# Mutations at the interface of a minibinder and a Clostridium DUF6483 family protein

Target, a DUF6483 family protein from Clostridium (possibly a single domain of it): MFEQDYIMRLIKNMITMTLKIFCDIDTKSPCMELLENEQSKNILSELIELIDYGQINEAENKLFKIYESKNKDYLKLALLFYSHLNEKDDDFLEKNNFTRDEIKVGLKDIMSMYGLSNFARVLLQDI

Starting minibinder, 80 residues: MSREERRRRLEEIKREMLELVRDDPEAAREVDRLVDQVIAARGPVDLDILVRLFRILRDQKGSTPQLEAIKLRFLDVIAQ

Co-folded model of the target and the binder:
């Protein structure tokens, strides 16, 4: 009954601990103000709108494409993206062809790009 | 990784951290204490220790490529 609540909390902890330990940002409420430039804020706003309209897979594909631009805010942008997505309930995710587990996979992929694969595994309690 | 090899790698990283804070004896004492707690841990490392440790280093030298590399090496060892 509460297994998804555990996964939501693990994902939230992964995001906040990565911000705290690796990005030196201590917050329990990640928000757009963490981004340093307006272009990054505009990009995130566009991705959040796609999520809210139910185009979750399209938003995620665009997120990964943005990595190629070498944006200095990218790690924070990606963490904020998954933070917003993790706040959606399971019904919203399933309705839009997505799952809570795919948030976990996406975060692992992002962190792997930064050499943090082992750290991500510890935070998600992969055994 | 054996516990002896883990200890050896953490001791090596500790020496590098202590060099970063050598001009502040109180910071150096705290870094030494926190890393020793990580070395002595027999289970999962308390993540608050990592937060406190990396904050001390950042406060002394700022967020630099050198500090980022040290963080990655330290995290890789404890994730073993």
């Amino acid at each position: 009954m509460f297994e998804q609540d555990y996964i939501m909390r693990l994902i939230k902890n992964m995001i906040t601990m990565t911000l705290k330990i690796f990005c030196d940002i201590d917050t329990k409420s990640p928000c757009m103000e963490l981004l340093e430039n307006e272009q990054s804020k505009n990009i995130l706003s566009e991705l959040i709108e796609l999520i809210d309209y139910g185009q979750i897979n399209e938003a995620e594909n665009k997120l990964f494409k943005i990595y190629e631009s070498k944006n200095k805010d990218y790690l924070k942008l990606a963490l904020l993206f998954y933070s917003h997505l993790n706040e959606k309930d399971d019904d919203f995710l399933e309705k839009n062809n997505f799952t809570r587990d795919e948030i976990k996979v996406g975060l692992k992929d992002i962190m792997s790009m930064y050499g943090l694969s082992n750290f991500a595994r510890v935070l998600l309690q992969d055994i | 990784m054996s516990r002896e090899e883990r200890r050896r790698r953490l001791e090596e990283i500790k020496r590098e951290m202590l060099e970063l804070v050598r001009d502040d004896p109180e910071a150096a004492r705290e870094v030494d204490r926190l890393v020793d707690q990580v070395i002595a841990a027999r289970g999962p490392v308390d993540l608050d220790i990592l937060v406190r440790l990396f904050r001390i280093l950042r406060d002394q030298k700022g967020s630099t490529p050198q500090l980022e590399a040290i963080k990655l090496r330290f995290l890789d060892v404890i994730a073993q």

The site is a largely helical, hydrophobic patch formed by target M17, I21, F22, L116 and F119, bordered by K20, D24, D26 and N118. The starting binder covers it with helices 3 and 4 and the loop between them.

All structures and outcomes described here are computational predictions, and none has been tested experimentally. Each step mutates the current lead, meaning the best design so far, and is compared with it. Mutations carry forward only when the variant becomes the lead.

## Helix 4 and the hydrophobic patch

Step 1 introduces L75F in helix 4, where the leucine rests against target F119. Computed binding goes up sharply, and the variant becomes the current lead. F75 retains that contact and also reaches target I21, F22 and V122. The larger aromatic side chain probably fills space that leucine leaves open, bridging both helical segments of the site.

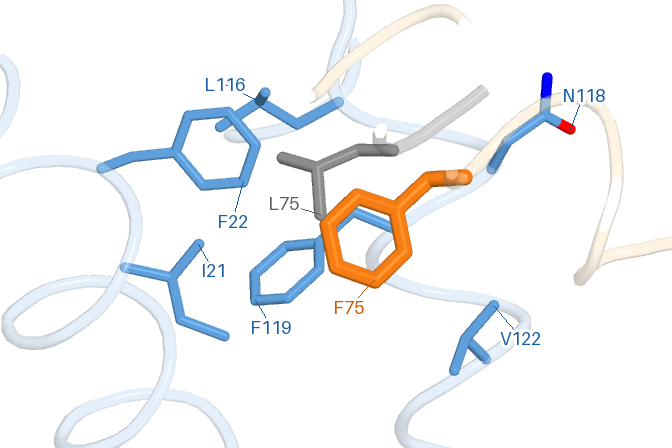
L75F, with the old side chain in gray, the new one in orange and target residues, including I21, F22, F119 and V122, in blue. Only one of the repeated predictions is pictured each time, with dashes for its possible hydrogen bonds; the description keeps to bonds found in a majority of the models.

Step 2 combines I70E+K71W+F75L. Binder I70 has no consistent target contact, K71 lies against target I21 and F22 and hydrogen-bonds to the I21 backbone, and F75 occupies the hydrophobic patch. Computed binding goes far down. The variant cannot be placed reliably on the target, so its contacts are unknown. Losing the ring at 75 and the lysine's amino group are both plausible causes, but their effects cannot be separated here.

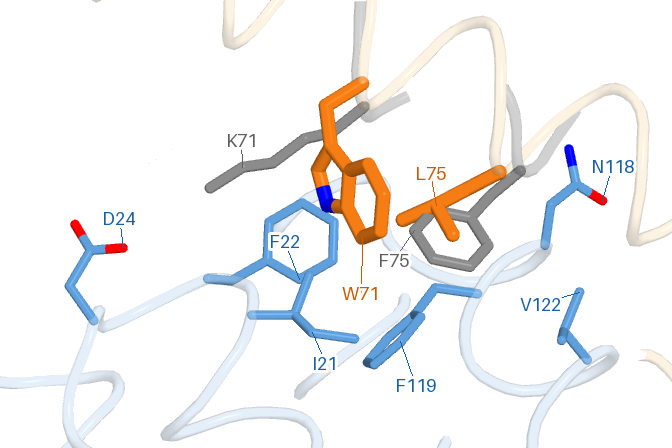
F75L and K71W, overlaid on the earlier design's pose, near target I21, F22, D24 and F119.

## The periphery of the patch

In step 3, P44V replaces a proline that touches target Q125 from the loop before helix 3. Computed binding goes down. The valine meets target D126 and I127 instead, a shift that does not clearly explain the decline.

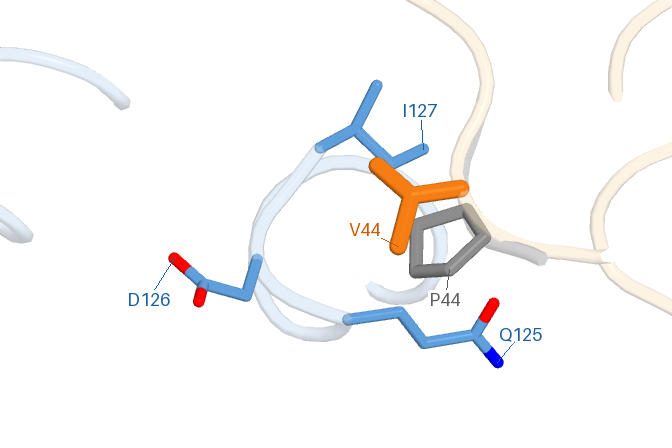
P44V beside target Q125, D126 and I127.

Step 4, V51A, shortens a helix 3 side chain in contact with target M17, K20 and I21. The mutation sends computed binding down. Alanine still touches K20 and I21 but no longer reaches M17, which suggests a cost to reduced hydrophobic coverage of the methionine.

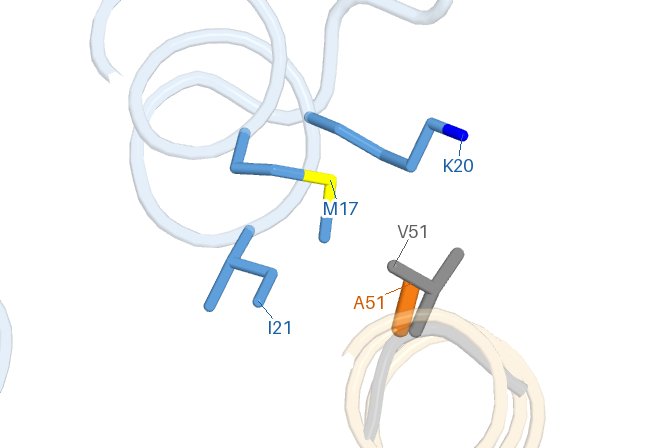
V51A with target M17, K20 and I21.

Step 5 makes I78L near the end of helix 4, where isoleucine sits against target V122. Computed binding goes up, and I78L joins L75F in the current lead. The leucine only grazes V122, so added contact does not explain the gain. Leucine generally suits a helix better than β-branched isoleucine, which may contribute.

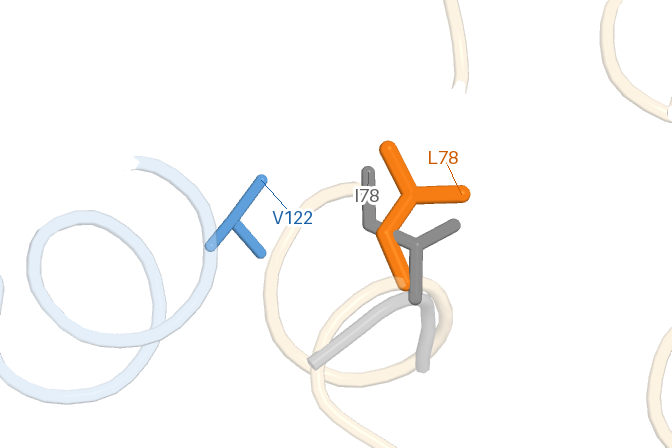
I78L next to target V122.

## The helix 4 face opposite target F22 and F119

Step 6, F75Y, adds a hydroxyl to the ring lodged among target I21, F22, F119 and V122. Computed binding goes down steeply, and no dependable bound arrangement emerges. This nonpolar pocket probably offers the hydroxyl too little room, or no hydrogen-bond partner to compensate for its burial.

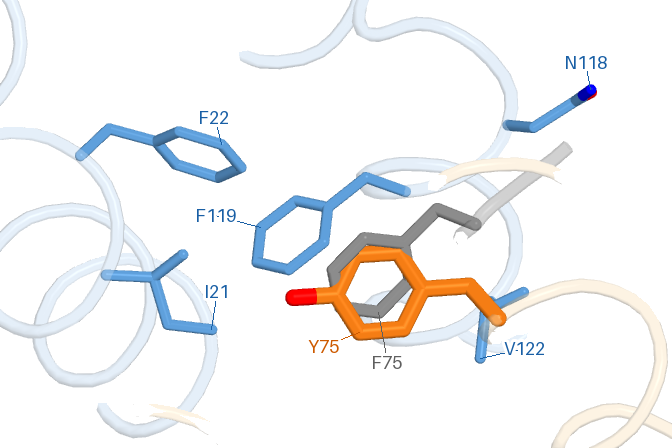
F75Y among target I21, F22, N118, F119 and V122.

Step 7 applies L72Y+L78K+A79I. In the current lead, L72 contacts target F22, L78 brushes target V122, and A79 lies against target N118 and R121. Together the mutations take computed binding far down. The binder's placement is too uncertain to assign contacts. Extra bulk at 72 or 79 could crowd the interface, and a lysine near target R121 could be repelled, but no single cause is isolated.

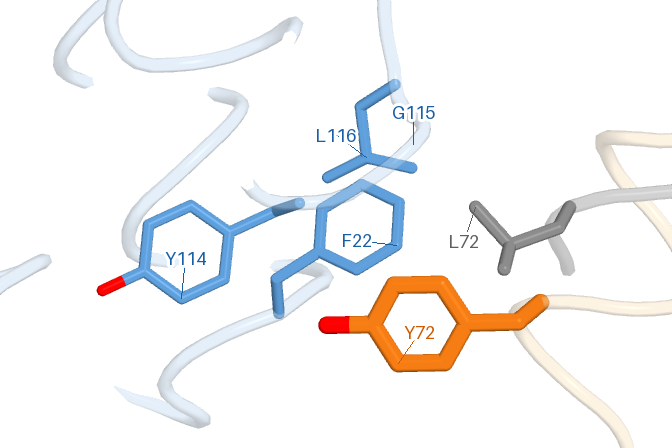
L72Y with target F22, Y114, G115 and L116.

## Helices 3 and 4 and the loop before them

Step 8 returns to P44V, now in a lead where the proline makes no persistent target contact. Computed binding goes down by a wide margin. Valine also fails to engage the target, but contacts change elsewhere: binder F54 leaves target I21, L72 leaves target F22, and K71 loses its salt bridge to target D24. The A79 backbone gains a hydrogen bond to target R121. Removing proline's backbone constraint may alter how the helices sit in this design.

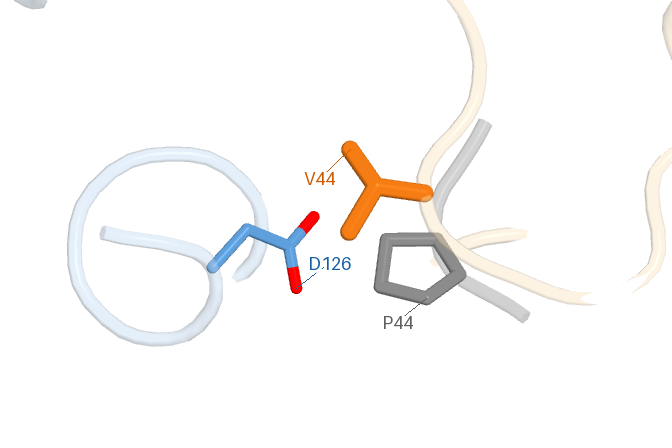
P44V with target D126.

In step 9, F54I replaces a helix 3 ring that leans on target I21. Here computed binding goes down. Isoleucine still touches I21, but target D24 loses both its hydrogen bond with binder S63 and its salt bridge with K71. The phenylalanine's shape may help hold these polar groups in register.

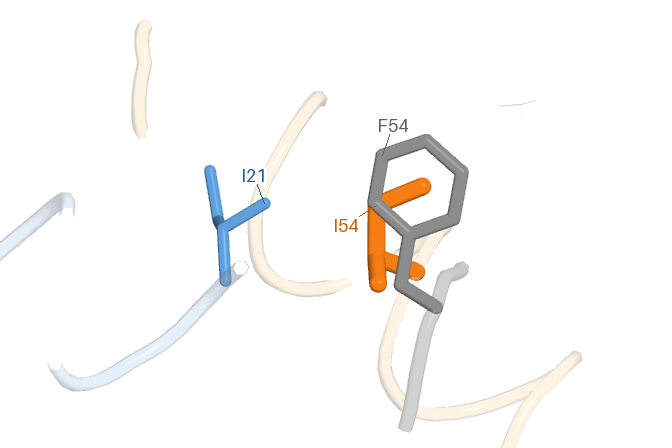
F54I against target I21.

Step 10 introduces E68V+L72Q+F75I along helix 4. All three original residues touch target F22, and F75 also meets target I21, F119 and V122. Computed binding goes down markedly. V68 has no lasting contact, Q72 trades its packing for a hydrogen bond to the target G115 backbone, and I75 retains only F22 and F119. Binder R58 loses its salt bridge to target D24, while the A79 backbone gains a hydrogen bond to target R121. The new hydrogen bonds apparently cannot offset the combined losses.

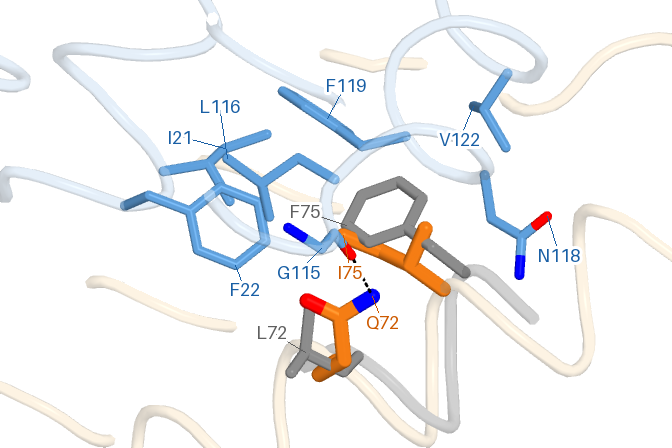
F75I and L72Q with target residues including I21, F22, G115, F119 and V122.

Step 11 combines L47M+V51A+F74V. Binder L47 contacts target M17 and L123, V51 contacts target K20 and I21, and F74 has no regular partner on the target. Computed binding goes up, and all three mutations enter the current lead. M47 and A51 keep their predecessors' partners, and V74 stays off the interface. Elsewhere, binder D48 forms a salt bridge with target K20, and F75 extends to target N118. A small repositioning may allow these contacts, although no one mutation can be credited. V51A is unfavorable alone in step 4, so its cost may be outweighed here or depend on its neighbors.

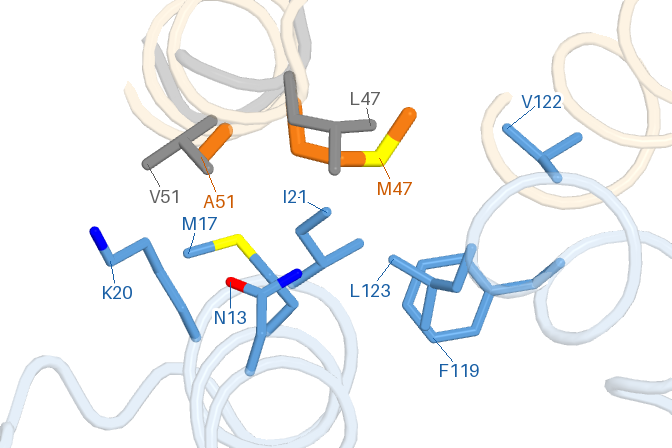
L47M and V51A with target residues including M17, K20, I21 and L123.

Step 12 places P44V in this new background, where P44 again lacks a stable target contact. Computed binding is essentially unchanged, and the lead keeps its proline. Valine reaches target Q125 and D126, while binder A51 loses touch with target I21. The effect of P44V seems to depend on the surrounding sequence, though none of these backgrounds benefits from it.

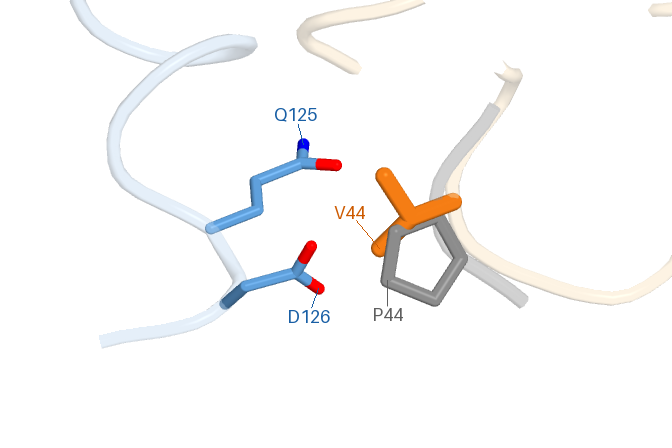
P44V alongside target Q125 and D126.

## Outlying positions and the rim at target D24

Step 13 makes A69S at a helix 4 position that does not consistently touch the target. Computed binding holds about level, and the mutation is not retained. Serine likewise stays clear of the target, which probably explains the tolerance. Binder M47 and A51 lose their respective contacts with target M17 and I21, without evident cost.

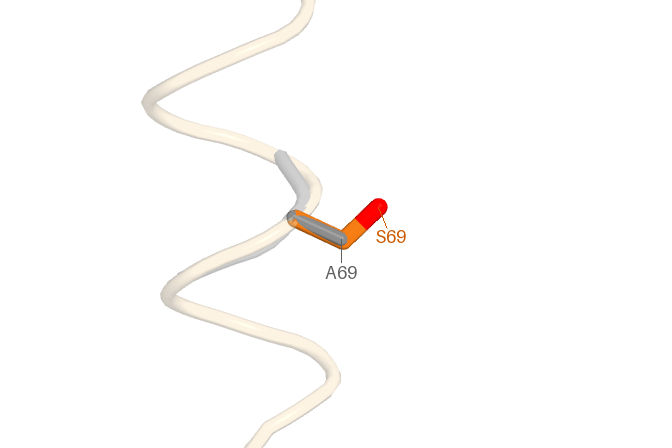
A69S, with no target residue close enough to be drawn.

Step 14, Q37E, adds a negative charge in helix 2, where the glutamine lies outside the interface. There is no appreciable change in computed binding, so the current lead stands. The glutamate finds no target partner and is presumably too distant to matter.

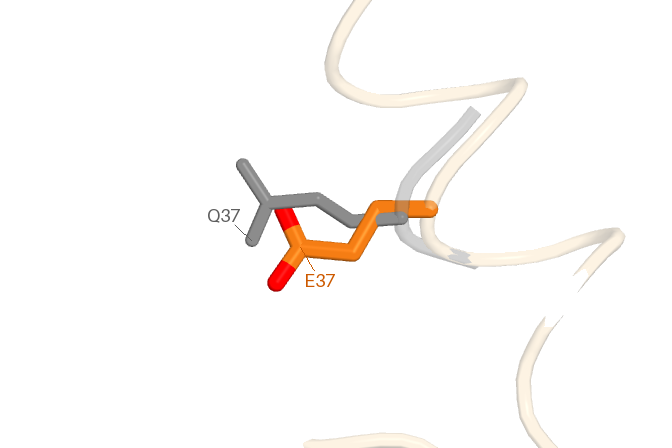
Q37E, with no target residue within drawing range.

In step 15, R58F replaces a helix 3 arginine that lies against target D24 and forms a salt bridge with it. Computed binding goes down. Phenylalanine still touches D24 but cannot pair with its charge. The hydrogen bond from binder S63 to D24 and the salt bridge from binder D48 to target K20 also disappear, although M47 gains contact with target F119. This rim appears to need charge complementarity as well as packing.

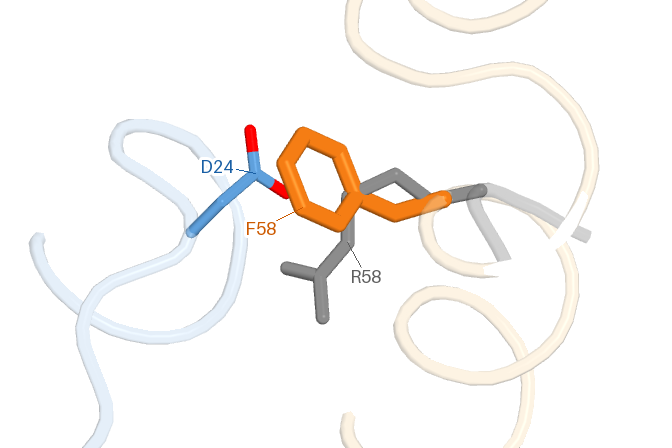
R58F beside target D24.

Step 16 applies I13L+D32S+Q37E to residues in helices 1 and 2 that have no sustained contact with the target. Computed binding stays about where it was, and the lead is unchanged. The new residues also remain outside the interface, consistent with the neutral result, although binder M47 loses contact with target M17.

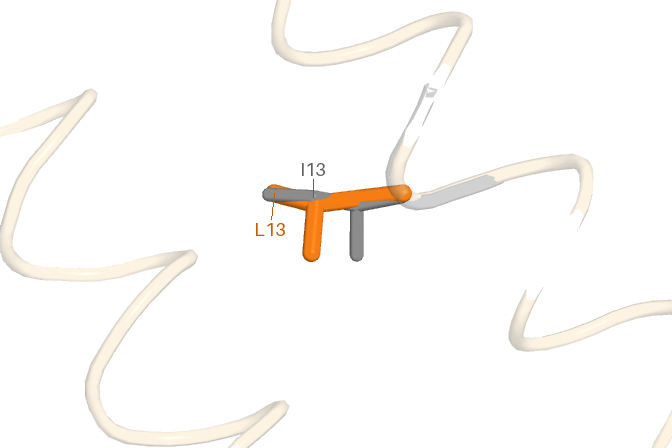
I13L, with no target residue near enough to show.

## The interface as a whole

The best design overall comes from step 11 and carries L47M+V51A+F74V+L75F+I78L. Its computed binding is far above that of the starting design, and its interface is predicted with confidence.

Final sequence: MSREERRRRLEEIKREMLELVRDDPEAAREVDRLVDQVIAARGPVDMDILARLFRILRDQKGSTPQLEAIKLRVFDVLAQ

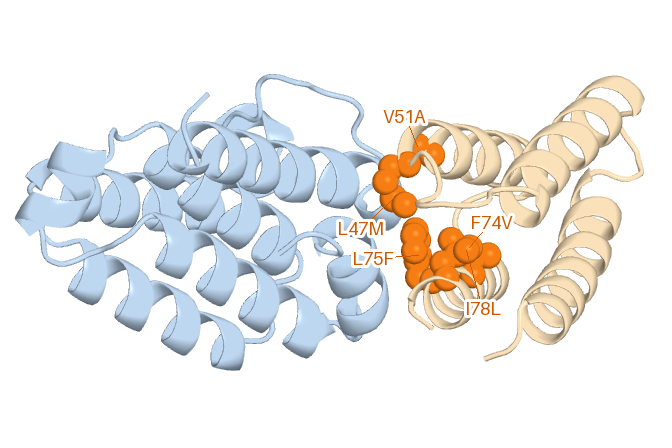
The final complex, with the target in pale blue, the binder in pale orange and side chains that differ from the start as orange spheres.

The predictions favor a hydrophobic center built on phenylalanine at binder position 75, spanning target I21, F22, N118, F119 and V122. Beside it, phenylalanine is preferred to isoleucine at 54, against target I21. The best design completes this surface with nonpolar side chains whose individual contributions are less certain: L72 on target F22, M47 on target M17 and L123, A51 on target K20 and I21, and A79 on target N118 and R121. At 78, leucine is favored over isoleucine.

Around that center, the predictions favor polar partners for the target's rim. Binder R58 and K71 supply positive charge to target D24, S63 hydrogen-bonds to it, and K71 also bonds to the target I21 backbone. Binder D48 pairs with target K20, and D76 hydrogen-bonds to target N118.

The models argue against tyrosine, leucine or isoleucine at 75, and against exchanging the charge at 58 for a hydrophobic ring. They also disfavor the tested combinations that put bulkier or more polar residues on the contact face of helix 4. Shortening residue 51 on its own is unfavorable, valine at 44 is neutral at best, and the outlying mutations at 13, 32, 37 and 69 offer no predicted gain.